The target was a DUF3343 domain-containing protein from Eubacteriales.

Target sequence: MEKFMFIAFRSREHTVKFFEEMRSRGIVGTVINTPREAEAGCGLSVRFSPRQKNAVLSILERHGFSSFIGVFEATATDGKRFVRPA

Starting nanobody, numbered sequentially along the chain: QVQLVESGGGSVQAGGSLRLSCVASGDSGILRLFGWFRQAPGKEREGVAALYRNDGKTYYADSVKGRFTVSLDNAKNTVYLQMNSLKPEDTALYYCAAGILMPPPVFDPSNYKYWGQGTQVTVSA

All structures and effects on binding described here were predicted by computation, and none was measured in an experiment.

The first mutant changed the nanobody's isoleucine 30 to aspartate and isoleucine 100 to methionine. Ile30, in the CDR1 loop, had packed against the target's Leu60, Glu61 and Phe68, while Ile100, in CDR3, had rested on Glu61. The pair scored far below the starting design, which remained the running best. The model could no longer place the nanobody with confidence. A carboxylate is probably costly to bury beside leucine and phenylalanine, although either mutation could have caused the loss.

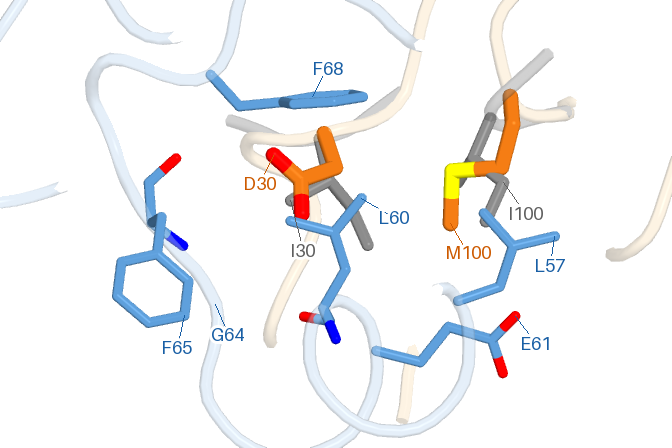
Isoleucine 30 to aspartate and isoleucine 100 to methionine, overlaid on the earlier pose near target Leu60, Glu61 and Phe68, with old side chains gray, new ones orange and target residues blue. Throughout, dashed lines are the polar contacts of just the one model drawn; the text follows the consensus of the predictions, so the two can differ.

The second mutant combined isoleucine 30 to arginine with tyrosine 114 to histidine. Ile30 lay on the target patch around Leu60 and Phe68, whereas Tyr114, in CDR3, only grazed target Glu61. This combination ranked far worse than the running best and gave no reliable pose. Both charges had now fared badly at position 30, suggesting a preference for a nonpolar side chain, though neither was tested alone.

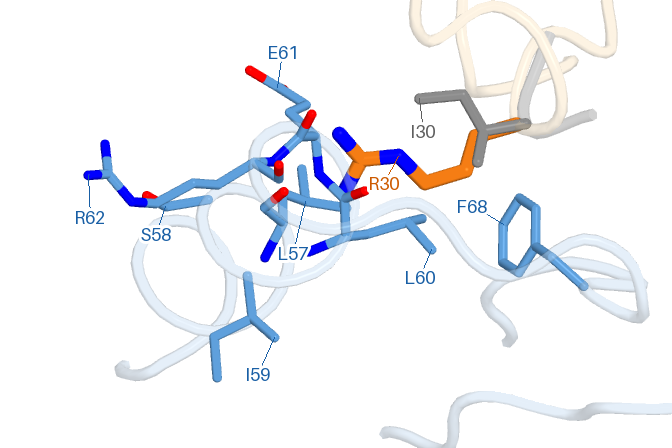
Isoleucine 30 to arginine, superimposed on the earlier pose beside target Leu60, Glu61 and Phe68.

Next came asparagine 54 to serine, in CDR2, with isoleucine 100 to threonine. Asn54 had formed a hydrogen bond to the backbone of target Ile69, and Ile100 had touched target Glu61. By the model, this mutant was much less likely to bind, and its position on the target was uncertain. Serine may have been too short to reach the backbone, or threonine may have offered too little nonpolar surface.

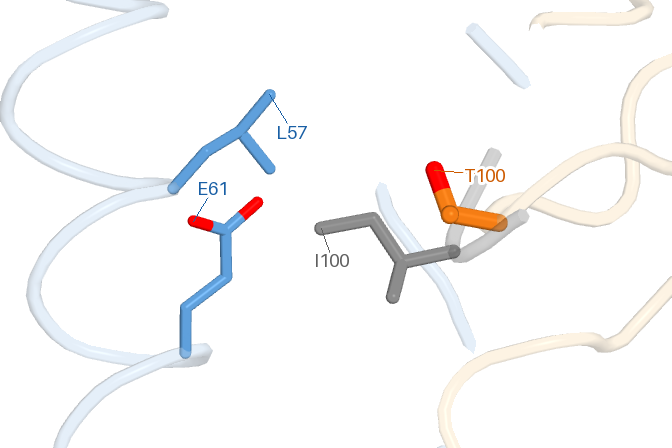
Isoleucine 100 to threonine, with target Leu57 and Glu61.

Proline 104 to arginine altered a CDR3 residue that had no persistent contact with the target. The mutant scored above the starting design and became the running best. Arg104 made no lasting contact either, so the contacts did not explain the gain. Proline restricts the backbone, and replacing it may have let the loop settle more comfortably.

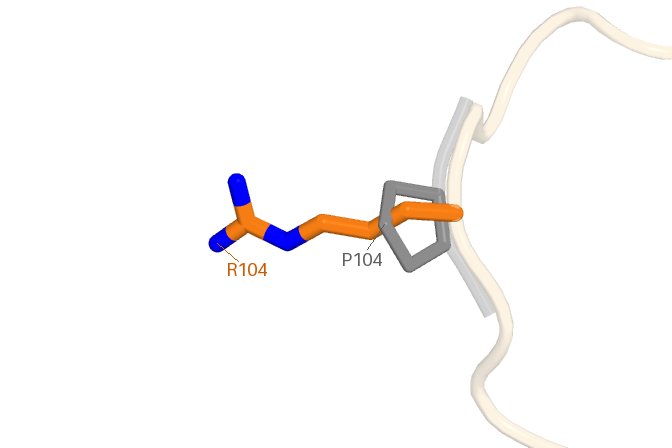
Proline 104 to arginine, with no target residue near enough to be drawn.

With Arg104 carried forward, isoleucine 100 to methionine was paired with methionine 102 to threonine. In the running best, Ile100 touched Leu57 and Glu61 on the target helix, and Met102, also in CDR3, lay against target Pro85. Together the mutations were expected to hurt binding greatly, and no dependable arrangement of the complex emerged. A flexible methionine may have fitted the helix poorly, or a small polar threonine may have left the proline uncovered.

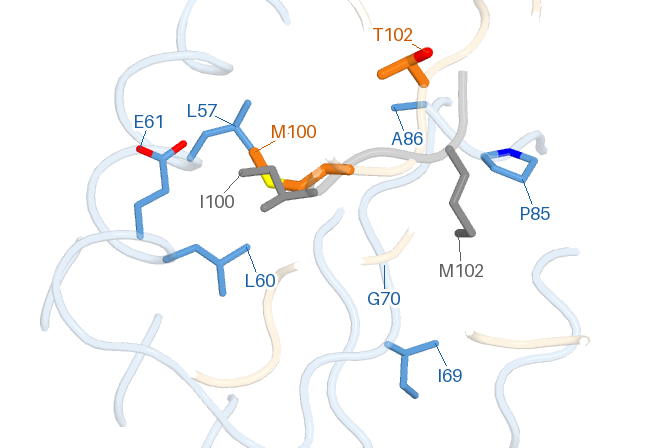
Isoleucine 100 to methionine and methionine 102 to threonine, overlaid on the earlier pose near target Leu57, Glu61 and Pro85.

Methionine 102 to phenylalanine put an aromatic ring in place of the side chain resting on target Pro85. It ranked about level with the running best and was not kept. Phe102 still met Pro85, now joined by the nanobody's Tyr52, while the nanobody's Ile100 exchanged target Leu57 for Leu60 and Phe68. The proline ring apparently accepted either of these large nonpolar partners.

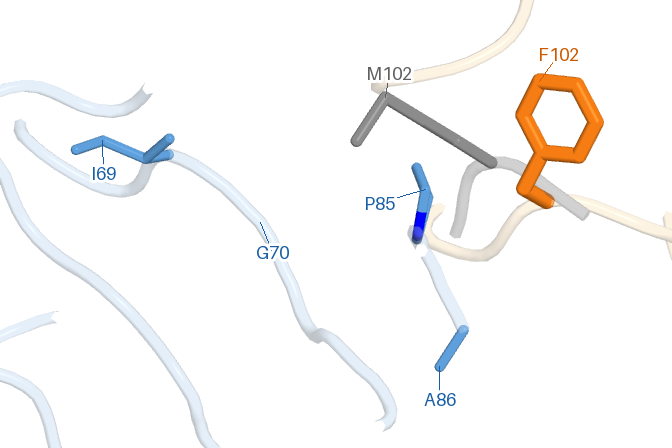
Methionine 102 to phenylalanine, near target Ile69, Gly70, Pro85 and Ala86.

The neighboring CDR3 position was changed from leucine 101 to tyrosine. Leu101 had nestled among the target's Leu57, Val71 and Ala86, linking a helix, a strand and a loop. This mutant fell far below the running best, with no trustworthy pose from which to read contacts. The likely difficulty was fitting a large, rigid ring with a polar hydroxyl into a small aliphatic pocket.

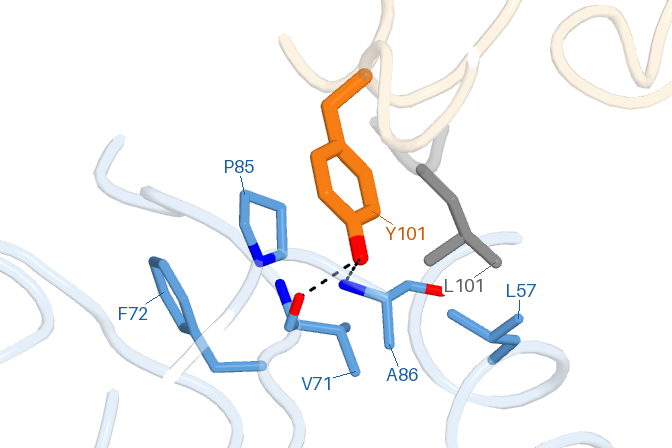
Leucine 101 to tyrosine, among target Leu57, Val71 and Ala86.

Isoleucine 100 to phenylalanine replaced the side chain lying against target Leu57 and Glu61. The result ranked far worse than the running best, and the model did not settle on a binding mode. Because this mutation came alone, it showed that position 100 was sensitive in its own right. An aromatic ring was probably too bulky, or poorly shaped, for the space beside the helix.

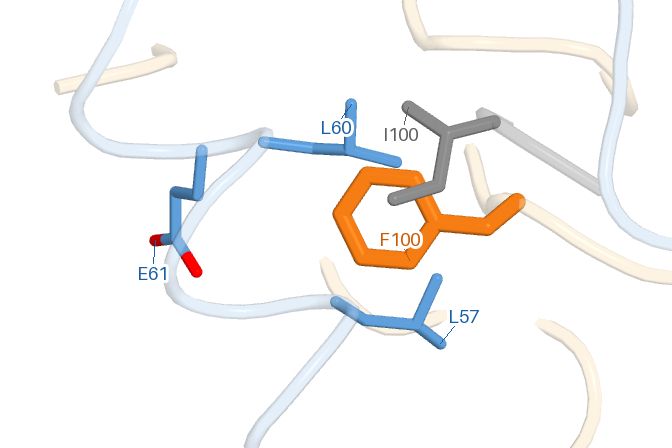
Isoleucine 100 to phenylalanine, beside target Leu57, Leu60 and Glu61.

In CDR2, asparagine 54 to leucine exchanged the amide that bonded to the backbone of target Ile69 for a hydrocarbon of similar size. The mutant scored below the running best. Leu54 packed against Ile69 but could not supply the hydrogen bond. Elsewhere, the nanobody's Tyr52 reached target Pro85, its Leu101 reached target Lys53, and its Ile100 traded target Leu57 for Phe68. The added packing apparently did not compensate for the missing polar interaction.

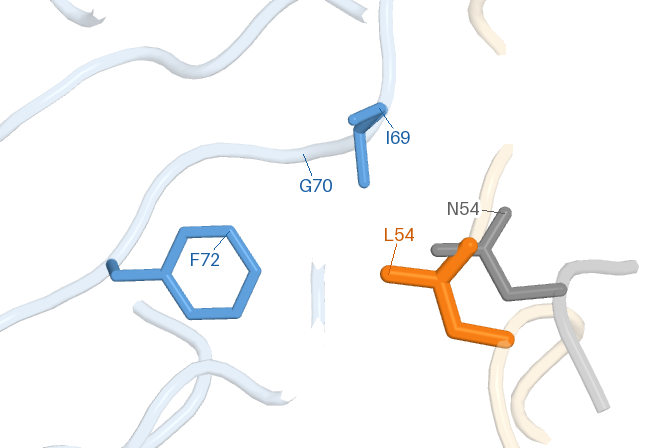
Asparagine 54 to leucine, with target Ile69, Gly70 and Phe72.

Aspartate 27 to histidine changed a CDR1 residue that had no regular partner on the target. The model judged this mutant more likely to bind, and it became the running best. His27 packed against target His63 and Gly64, where the helix gives way to a loop. The nanobody's Ile30 also reached Gly64, and its Tyr114 gained a hydrogen bond to target Glu61. The imidazole ring seems to have extended the interface and helped nearby contacts form.

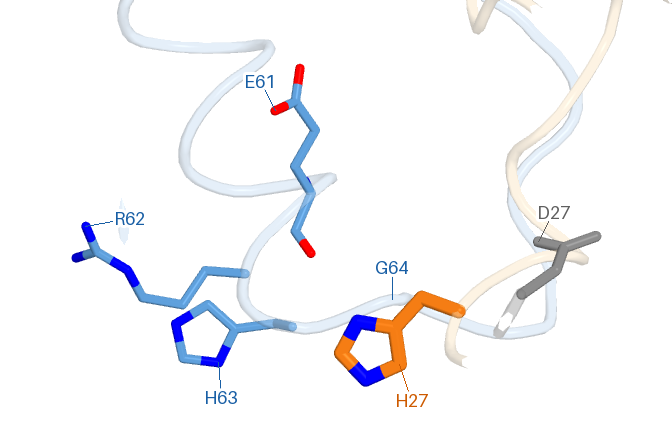
Aspartate 27 to histidine, near target Glu61, Arg62, His63 and Gly64.

Leucine 101 to tyrosine was then made in the design carrying His27, where Leu101 still touched target Leu57, Val71 and Ala86. It ranked far worse than the running best. This time a pose was available, in which Tyr101 kept Leu57 and Ala86 but lost Val71. The nanobody's Met102 gained packing and a backbone hydrogen bond with Ala86, and its Tyr52 met target Pro85. However, the hydrogen bonds from nanobody Arg32 and Tyr114 to target Phe68 and Glu61, respectively, disappeared. The ring probably could not sit where leucine had, disturbing the surrounding interface.

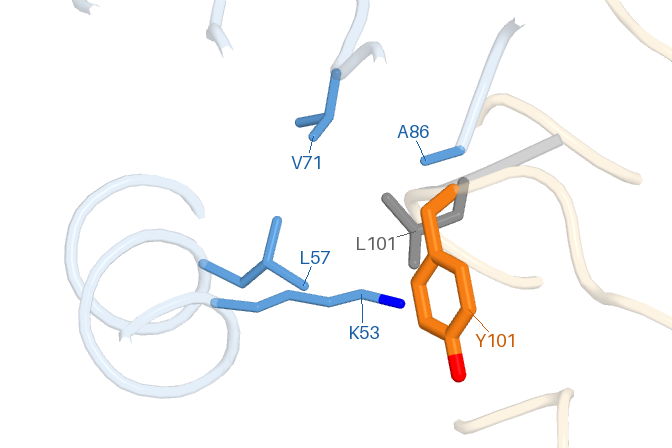
Leucine 101 to tyrosine, with target Lys53, Leu57, Val71 and Ala86.

Another mutant joined arginine 32 to threonine with lysine 113 to arginine. Arg32, in CDR1, had hydrogen-bonded to the backbone of target Phe68 and Ile69 while lying against Phe68. Lys113, in CDR3, had packed against target Glu61 and formed a salt bridge with it. The two mutations were expected to hurt binding severely. Arg113 preserved the salt bridge, and the nanobody's Ile100 picked up Phe68, but Thr32 only brushed Phe68 and Ile69. Losing arginine's long reach at position 32 was the more plausible cause, although it was not isolated.

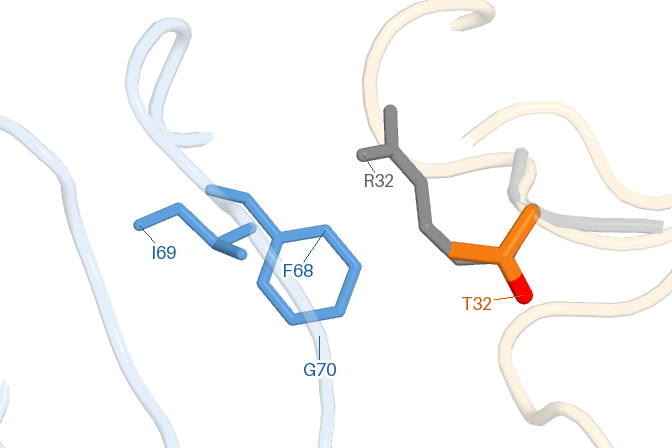
Arginine 32 to threonine, beside target Phe68, Ile69 and Gly70.

Lysine 113 to tyrosine placed a neutral aromatic residue at the site of the salt bridge to target Glu61. The mutant scored far below the running best, and its placement on the target was unresolved. Tyrosine can donate a hydrogen bond but cannot balance a carboxylate's charge, so the result suggested that a positive side chain mattered here.

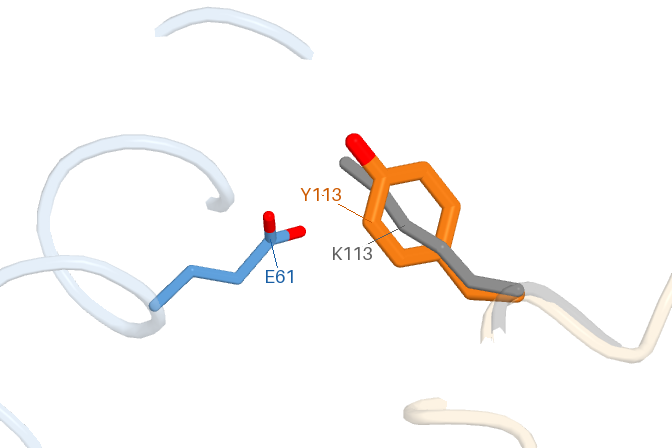
Lysine 113 to tyrosine, superimposed on the earlier pose next to target Glu61.

Two adjacent CDR3 mutations followed, glycine 99 to serine and isoleucine 100 to leucine. Gly99 had made no consistent target contact, while Ile100 had lain against target Leu57 and Glu61. This mutant ranked better, and both mutations passed into the running best. Leu100 touched the same residues and Ser99 found no stable partner, leaving the gain unexplained by contacts. Leucine's different branching may have suited the helix surface, or serine may have steadied the loop, but their effects could not be separated.

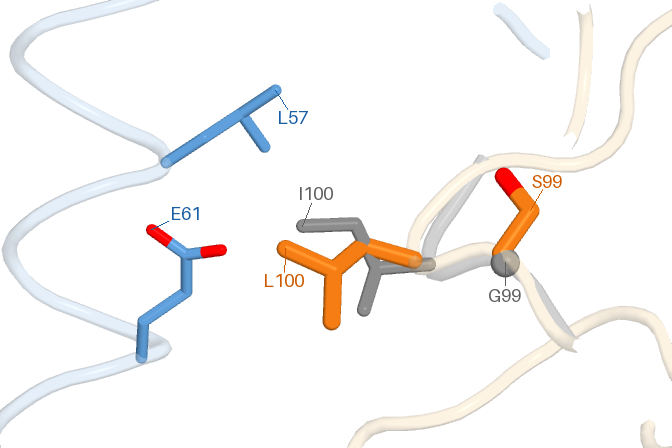
Glycine 99 to serine and isoleucine 100 to leucine, with target Leu57 and Glu61.

Proline 105 to glutamate changed another CDR3 residue that lacked a sustained contact with the target. Its predicted effect was roughly neutral, and the running best was retained. Glu105 did not engage the target steadily either. Replacing a proline in this loop was evidently not always enough to help.

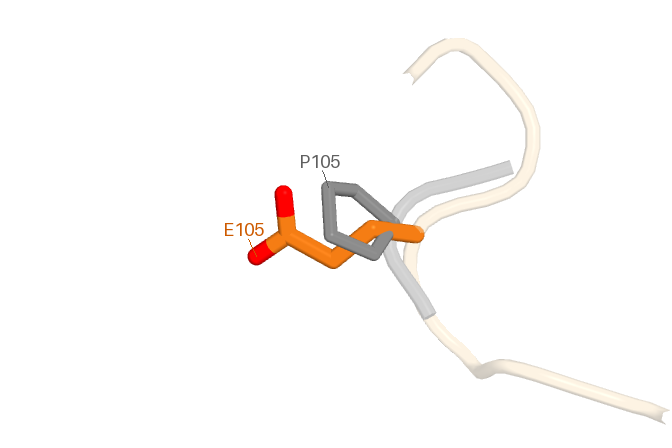
Proline 105 to glutamate, with no target residue within drawing range.

In CDR1, histidine 27 to asparagine was combined with arginine 32 to tryptophan. His27 had packed against target His63 and Gly64 and by now also hydrogen-bonded to the backbone of target Arg62. Arg32 had held the backbone of target Phe68 and Ile69. By the model, binding became far less likely, and no convincing pose was found. Tryptophan probably could not reproduce arginine's hydrogen bonds, and asparagine may have covered the helix end less well than histidine.

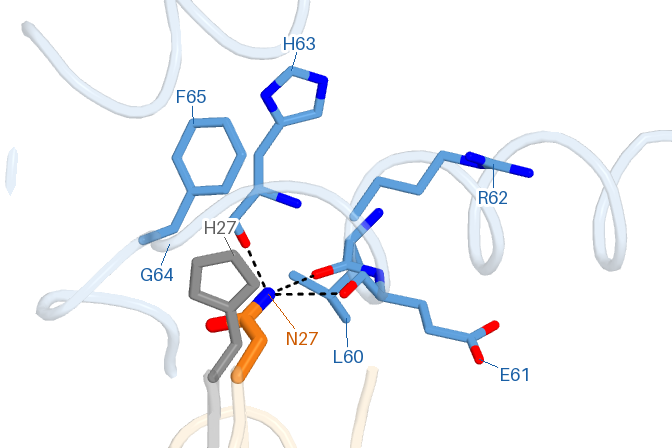
Histidine 27 to asparagine, near target Arg62, His63 and Gly64.

Leucine 101 to methionine put a longer, unbranched side chain in place of the one contacting target Leu57, Val71 and Ala86. It scored below the running best and was set aside. Met101 kept those partners and also reached target Lys53. Touching more residues did not ensure a better fit, perhaps because compact leucine filled the pocket more closely and had less flexibility to give up.

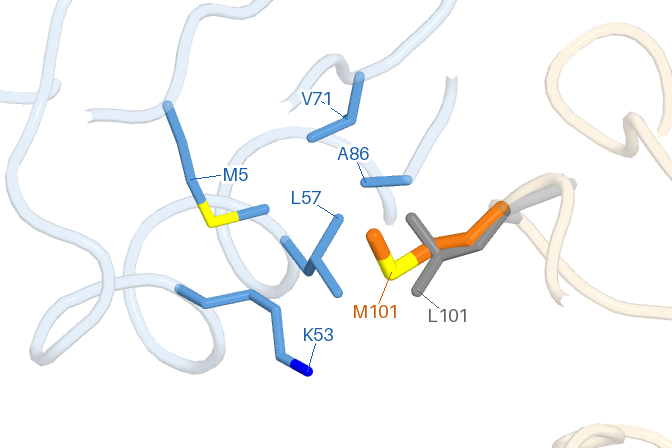
Leucine 101 to methionine, among target Lys53, Leu57, Val71 and Ala86.

The best design overall carried aspartate 27 to histidine, glycine 99 to serine, isoleucine 100 to leucine and proline 104 to arginine. It ranked far better than the starting nanobody, and its interface was predicted with confidence.

Final sequence: QVQLVESGGGSVQAGGSLRLSCVASGHSGILRLFGWFRQAPGKEREGVAALYRNDGKTYYADSVKGRFTVSLDNAKNTVYLQMNSLKPEDTALYYCAASLLMPRPVFDPSNYKYWGQGTQVTVSA

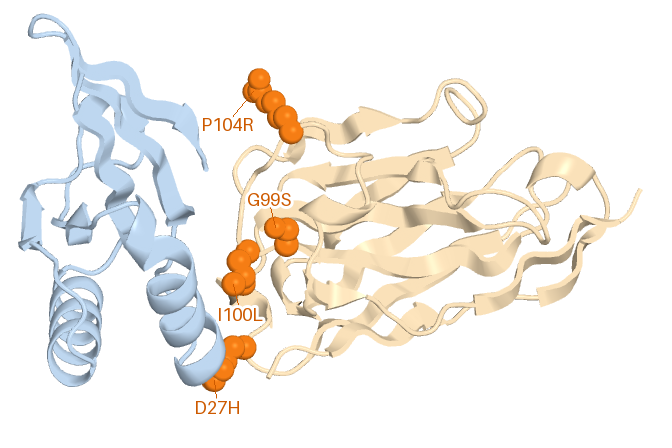
The whole final complex, with the target pale blue, the nanobody pale orange and the side chains that differ from the start as orange spheres.

Against this target, the predictions favored closely fitting nonpolar side chains supported by specific polar contacts. The nanobody's Ile30 covered target Leu60, Gly64 and Phe68, its Leu100 lay against target Leu57 and Glu61, and its Leu101 sat among target Leu57, Val71 and Ala86. Branched aliphatic residues were preferred at these positions, whereas position 102 accepted methionine or phenylalanine over target Pro85.

For polar contacts, the model favored the nanobody's Arg32 and Asn54 bonding to the target backbone around Phe68 and Ile69, and a positive residue at 113, alongside Tyr114, facing target Glu61. Histidine at nanobody position 27 extended the interface to target Arg62, His63 and Gly64. The nanobody's Arg104 was favored without any stable contact, while its Ser99 was assessed only together with Leu100.

The predictions argued against aromatic rings at nanobody positions 100 and 101, methionine at 101, leucine at 54 and loss of the positive charge at 113. Charged residues at 30 and replacements for Arg32 also appeared unfavorable, although that evidence came only from paired mutations.